# Substitutions in a minibinder against a methionine–tRNA ligase domain

The target was the tRNA-binding domain of methionine–tRNA ligase from Enterococcus faecalis.

Target sequence: DFDKVELKVAEVIDCKKVKGADKLLQFRLDAGDENHRQILSGIAEFYPDPAALIGKKVVIVANLKPRKMRGQISQGMILSAESPEGKLQIVEAPKEMPNGAGIA

Starting minibinder sequence: ERRIELDGLTVVVARDFAEFYDEPDPTAFGLSTVTFPNGRRFRFDPPFSVDDFPKFGLFNPNDLSEESLALYAARLAALIARRAARFLGVDQ

Backbone model:
């Protein structure tokens, strides 16, 4: 079962709150696939201005079962960490990393 | 929520974000945190379910008790956290 988890670099193309679900952010990501992928994440309280995330390179788990959440399909998981201040921060990859780059 | 000690990591798993799923899944855990001995912590809000566990190892399909499902989710969260820590250049 070695190497089955797929972690990839993805660029945030769009990010907005999910209407009617005040804890959820909807991410549209370029993970190197032909089409952008969508991921929903329960981190809205930590990002009151979700548009500020556009253009950032993030790290995703790319091979989870797609889930329908509040009428939207989520195709993975965005990794987060606790900042030195004790706040949640999305794990960022360097800007020069290609979209879709695999992380060992 | 449940607290599980795995190989020096402290893993907390909960069902918090499973409530957002349009199709209920009693096997799913939504929120996990993994804390390393040095205090660094990763937080995940993934929908881990029985369909995901075989992709990531340690899974007994004949044991879907609440306790075992929490353990499977914790093992997956720990695996992901270790790879993320290596990527970030932090050891644990």

All structures and outcomes here were computed rather than measured, and real binding may differ.

1. With F56→Y in the binder's first helix, the predicted verdict for binding was essentially no change. Phenylalanine had rested against target K4, V5, N63 and L64. Tyrosine, which adds a hydroxyl to the ring, lost the L64 contact but hydrogen-bonded to N63. Gain and loss may have cancelled, and the starting design was retained.

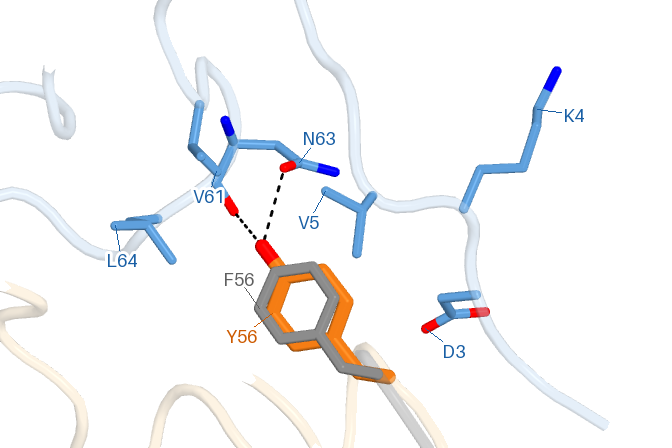
F56→Y is shown near target K4, V5, N63 and L64, with the old side chain gray, the new one orange and target residues blue. The close-ups each come from a single predicted structure, whose polar contacts are dashed; a bond that most other predictions lack is treated as absent in the text.

2. Predicted affinity after K55→E, in the same helix, stayed level with the starting design. Lysine's hydrogen bond to the backbone of target N63 gave way to glutamate packing against target K4. Binder F56 lost some packing while binder D52 gained a salt bridge to target R67, possibly in compensation. The substitution was not kept.

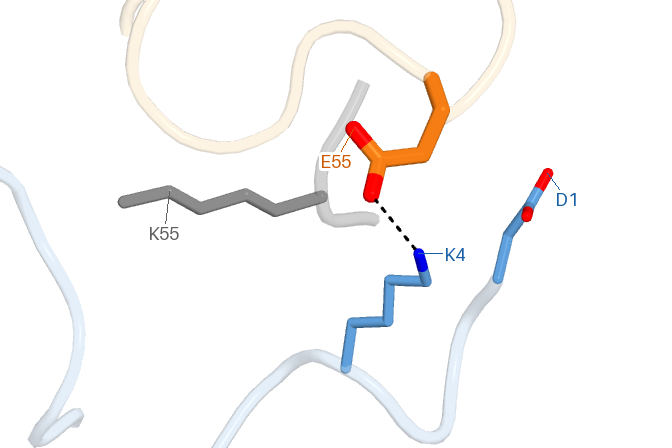
K55→E is shown beside target D1 and K4, with the old binder laid onto the new pose.

3. The model suggested that F44→H, in the binder's fourth strand, enhanced recognition of the target. Phenylalanine had touched target M77 and L79, whereas the smaller, more polar histidine touched only M77. In the adjoining loop, binder D45 and P46 gained contacts with target G42 and M69, respectively, and binder F87 replaced F42 against target V91. Histidine may have let that loop settle more favorably. This variant became the best design so far.

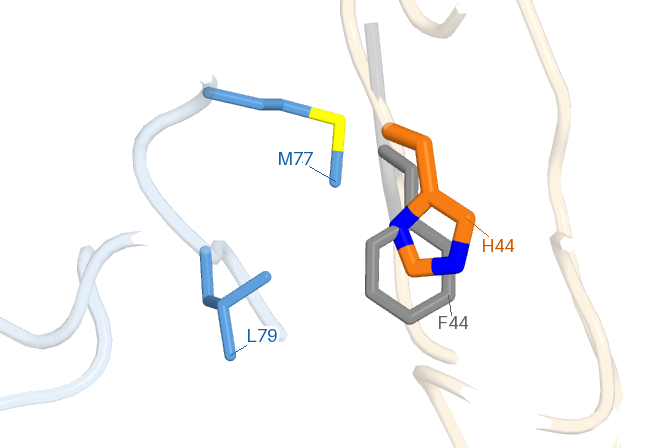
F44→H is shown with target M77 and L79.

4. When D52→Y was introduced into the first helix of this new design, predicted binding was impaired. Aspartate had packed against target L64 and hydrogen-bonded to the K65 backbone; tyrosine touched both and bonded to the L64 backbone instead. Binder K55 and F56 lost their contacts with target N63, and F56 also left L64, suggesting that the bulky ring displaced its neighbors. Aspartate was retained.

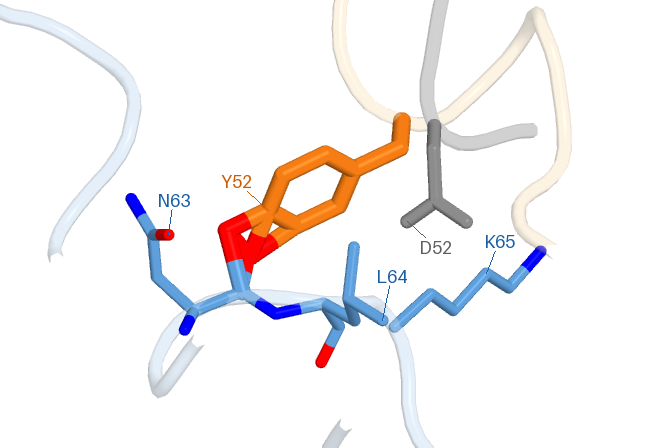
D52→Y is shown with target N63, L64 and K65.

5. Predicted affinity after I80→K, in the second helix, fell far below that of the best design so far. Isoleucine had sat among target V5, V61, M77 and L79, all hydrophobic. The variant could not be placed reliably on the target, so its contacts were unknown, but burying a charge in this patch would plausibly be costly. It was discarded.

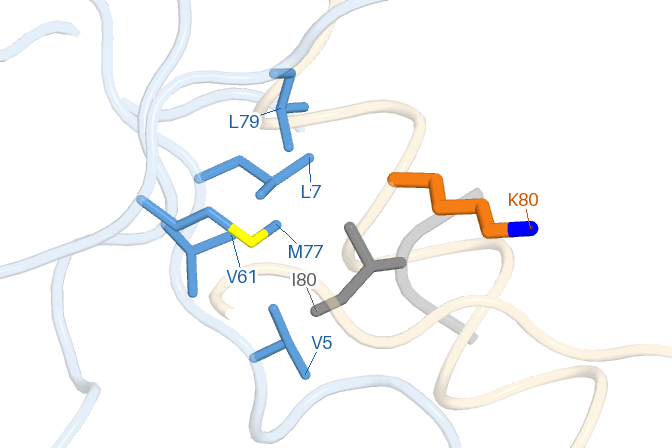
I80→K is shown among target V5, L7, V61, M77 and L79, with the variant laid onto the earlier design's pose.

6. The model indicated that R40→A, in the fourth strand, left recognition about the same. Arginine had only grazed target P84, and alanine made no consistent contact, so the long, charged side chain probably contributed little to the interface. The substitution was not carried forward.

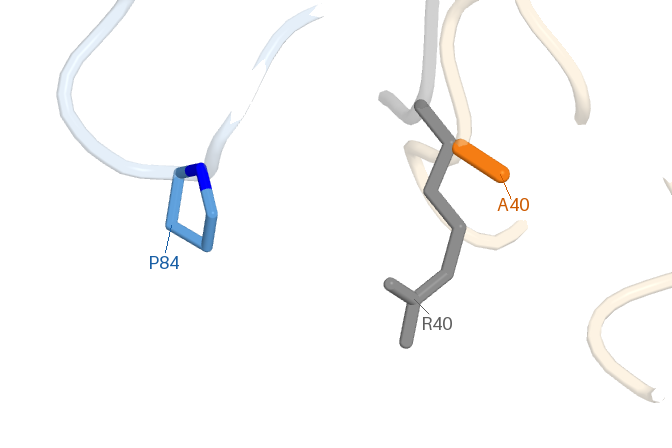
R40→A is shown near target P84.

7. With R83→F in the second helix, the computed verdict was weaker binding. Arginine had hydrogen-bonded to the backbone of target V5, I103 and A104 while lying against L7 and A104. Phenylalanine packed against V5, L7 and A104, but its ring could not donate those bonds. Hydrophobic contact apparently did not make up for them, and arginine stayed.

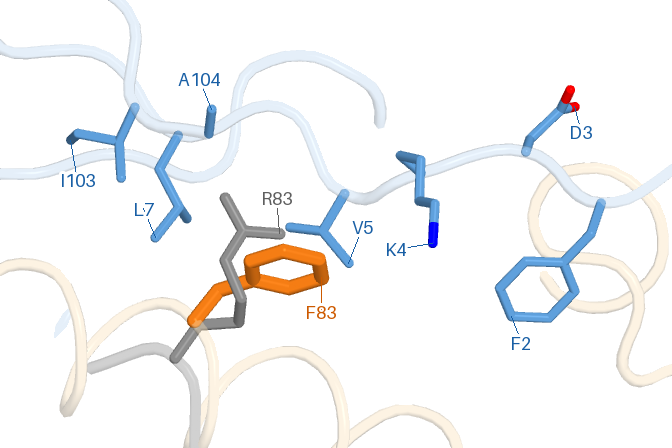
R83→F is shown with target V5, L7, I103 and A104.

8. Modelled affinity after L79→F, also in the second helix, showed no real departure from the best design so far. Both side chains rested on target V5, and the larger ring found no new partner despite some shifts in packing elsewhere. Either hydrophobic residue seemed adequate, and leucine was retained.

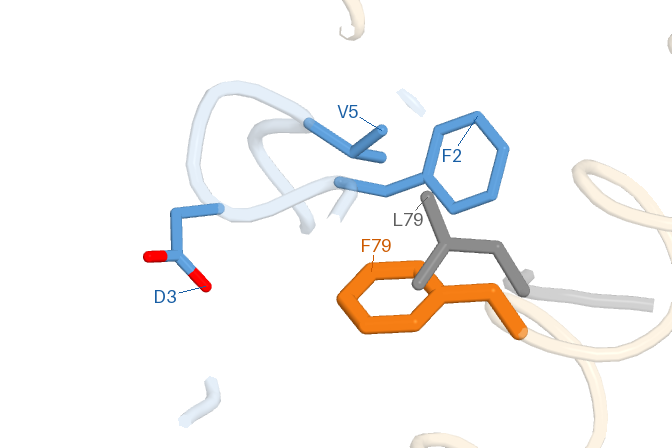
L79→F is shown with target F2, D3 and V5.

9. The model suggested that K55→P, in the first helix, hindered recognition. The hydrogen bond to the target N63 backbone disappeared, and proline made no lasting contact. Binder D52 also lost its bond to target K65, and binder F56 left target N63 and L64. Proline restricts the backbone and lacks an amide hydrogen, so it may have distorted this helix. It was not kept.

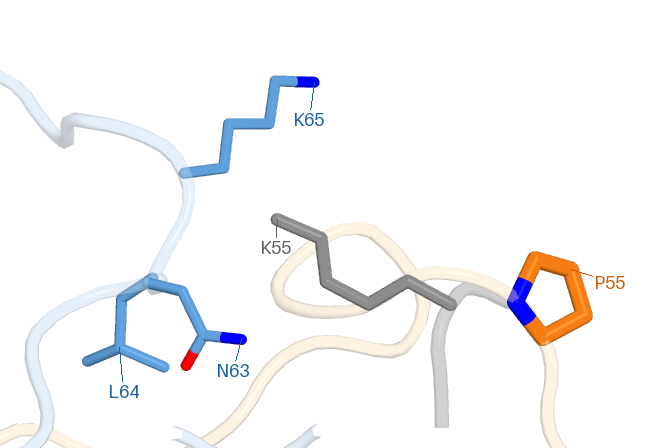
K55→P is shown with target N63, L64 and K65.

10. When the loop substitutions F20→L and P46→I were introduced together, predicted binding improved. In the best design so far, F20 had touched target L24, and P46 target M69. Leucine now reached both L24 and M69, while isoleucine lay against target M77. Branched aliphatic side chains may have fitted these flexible methionines well, although neither substitution could be credited alone. Both were carried forward alongside H44.

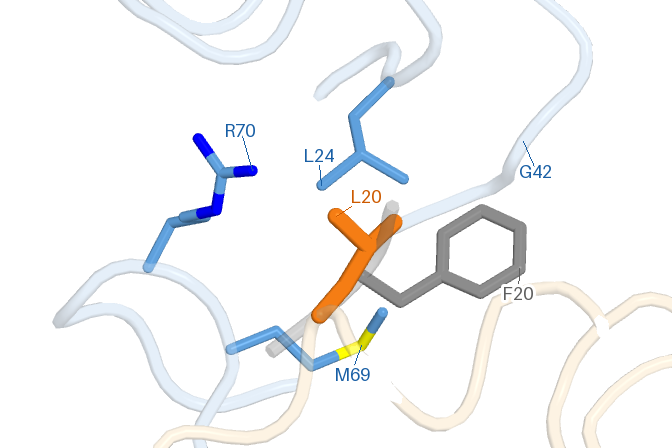
F20→L is shown with target L24, G42, M69 and R70.

11. Predicted affinity after the loop substitutions L20→M and F48→R declined steeply from this new best design. Methionine kept the contact with target L24 but lost M69. Binder F48 had lain against target L64 and M77, whereas arginine found no stable partner. A charge beside that nonpolar surface may have been unfavorable, but the two effects could not be separated. Both substitutions were dropped.

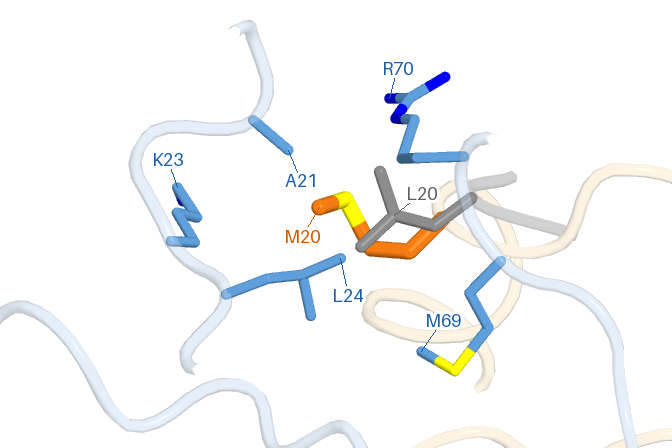
L20→M is shown with target K23, L24, M69 and R70.

12. The model indicated that the loop reversion L20→F, combined with R83→K in the second helix, hindered recognition. Phenylalanine touched target K23 and L24 rather than L24 and M69. Lysine hydrogen-bonded to the backbone of target F2, V5 and I103, but lacked arginine's bond to A104. Either exchange could have contributed, and neither was kept.

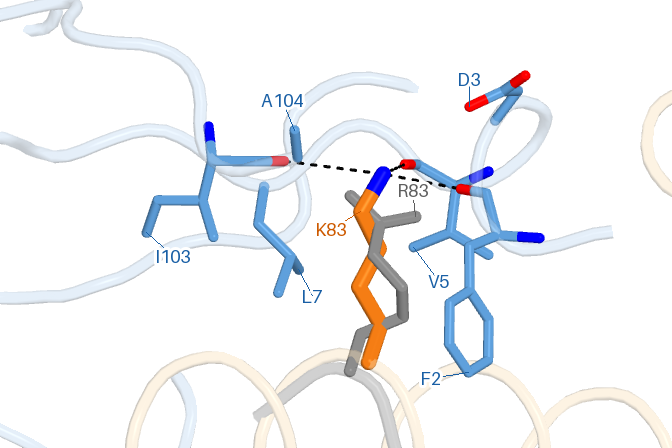
R83→K is shown with target F2, V5, L7, I103 and A104.

13. With K55→Q in the first helix, binding was expected to weaken. In the best design so far, K55 made a backbone-to-backbone hydrogen bond with target D3 as well as its bond to the N63 backbone. Glutamine made neither and merely brushed target K4, while binder F56 lost touch with N63. The helix may have seated less well, and lysine was retained.

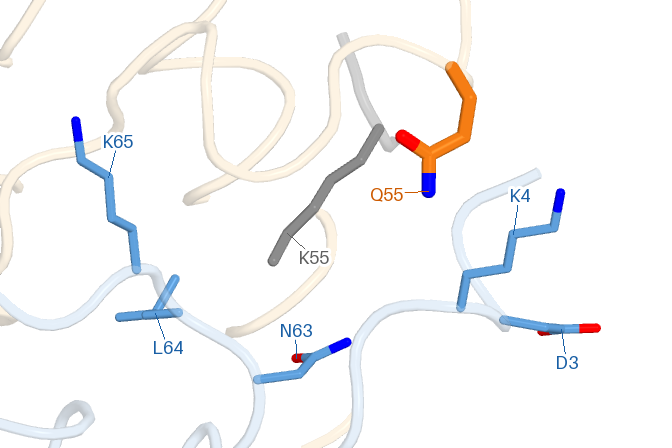
K55→Q is shown with target D3, K4 and N63.

14. Computed affinity after R83→K alone fell below that of the best design so far. Lysine packed against target F2, V5, L7 and A104 and bonded to the F2 and V5 backbone, but the bonds to I103 and A104 were gone. Every replacement at this helical position had lost the A104 bond, suggesting that arginine's broad guanidinium group bridged the target backbone in a way the others could not. Arginine stayed.

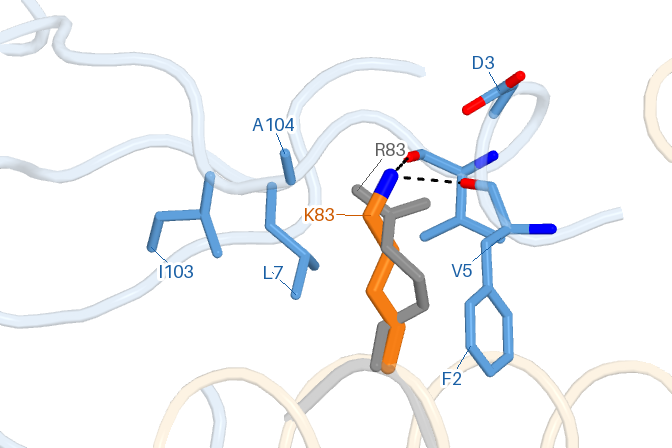
R83→K is shown beside target F2, V5, L7, I103 and A104.

15. The model suggested that S49→D in a loop, together with K55→R in the first helix, reduced recognition. Serine's hydrogen bond to target R67 gave way to salt bridges with target K65 and R67. Arginine kept the bond to the target N63 backbone, but the backbone pairing with target D3 was lost. The new salt bridges apparently did not offset the costs, though neither substitution could be blamed alone. The pair was discarded.

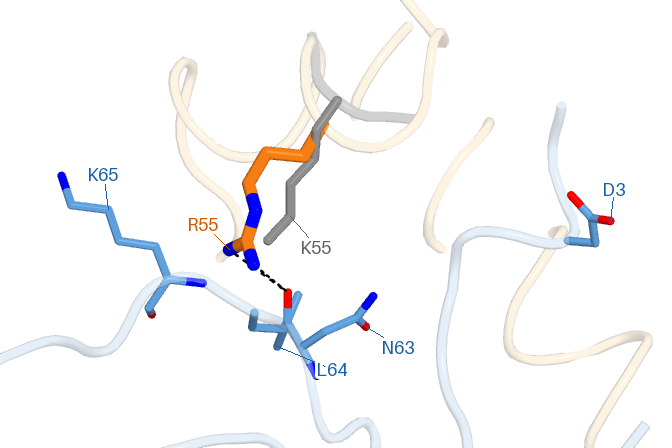
K55→R is shown with target D3, N63, L64 and K65.

16. When P61→E was introduced into a binder loop, predicted binding was impaired. Neither residue made persistent contact with the target, so the contacts did not explain the result. Proline may have helped to hold the loop's shape, and it was retained.

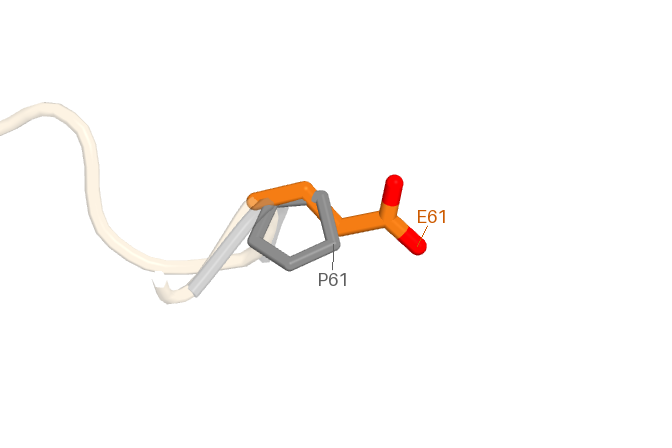
P61→E is shown with no target residue close enough to be drawn.

17. Predicted affinity after the loop substitution F48→A roughly matched the best design so far. The ring's packing against target L64 and M77 gave way to glancing contacts with L64 and R67. Meanwhile, binder H44 gained packing against target L79 and a hydrogen bond to the S80 backbone, perhaps in compensation. Loss of the ring alone therefore seemed unlikely to explain the steep decline of variant 11. Alanine was not carried forward.

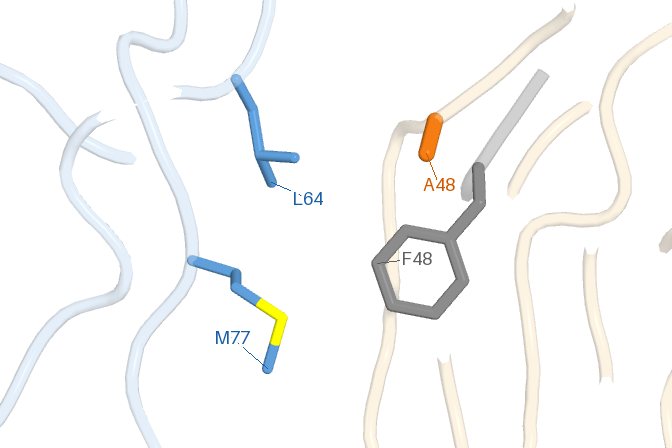
F48→A is shown with target L64 and M77.

The best design overall was variant 10, carrying F20→L, F44→H and P46→I. It was predicted to bind better than the starting design, and its interface was modelled with confidence.

Final sequence: ERRIELDGLTVVVARDFAELYDEPDPTAFGLSTVTFPNGRRFRHDIPFSVDDFPKFGLFNPNDLSEESLALYAARLAALIARRAARFLGVDQ

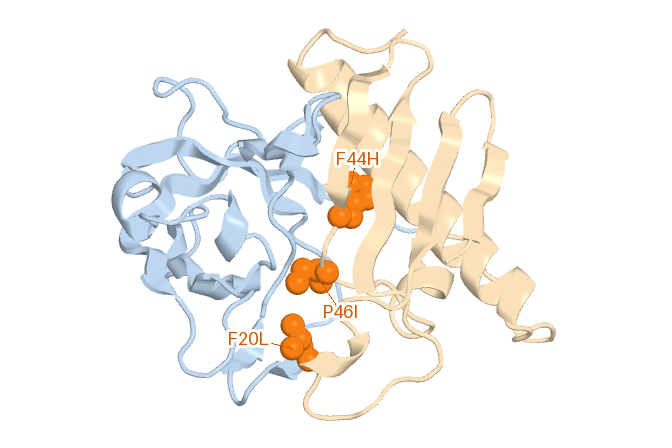
The final complex is shown with the target pale blue, the binder pale orange and the side chains that differ from the start as orange spheres.

Taken together, the predictions favored a second helix with hydrophobic I80 against target V5, V61 and M77, and with R83 bonding to the backbone of target V5, I103 and A104. They preferred histidine to phenylalanine at binder position 44, and favored the aliphatic pair L20 and I46 against target L24, M69 and M77. Binder R41 and R43 paired with the backbone of target E82 and S80, binder D22 and D25 engaged the target stretch from R67 to G71, and binder F87 covered a nonpolar patch, although none of these was varied.

Binder positions 40 and 48 tolerated alanine, 56 tyrosine and 79 phenylalanine, all without predicted gain. Nothing surpassed lysine at 55, although glutamate matched it in the starting design. The predictions argued against lysine at 80, phenylalanine or lysine at 83, tyrosine at 52, proline or glutamine at 55, glutamate at 61, and the combinations of M20 with R48 and D49 with R55.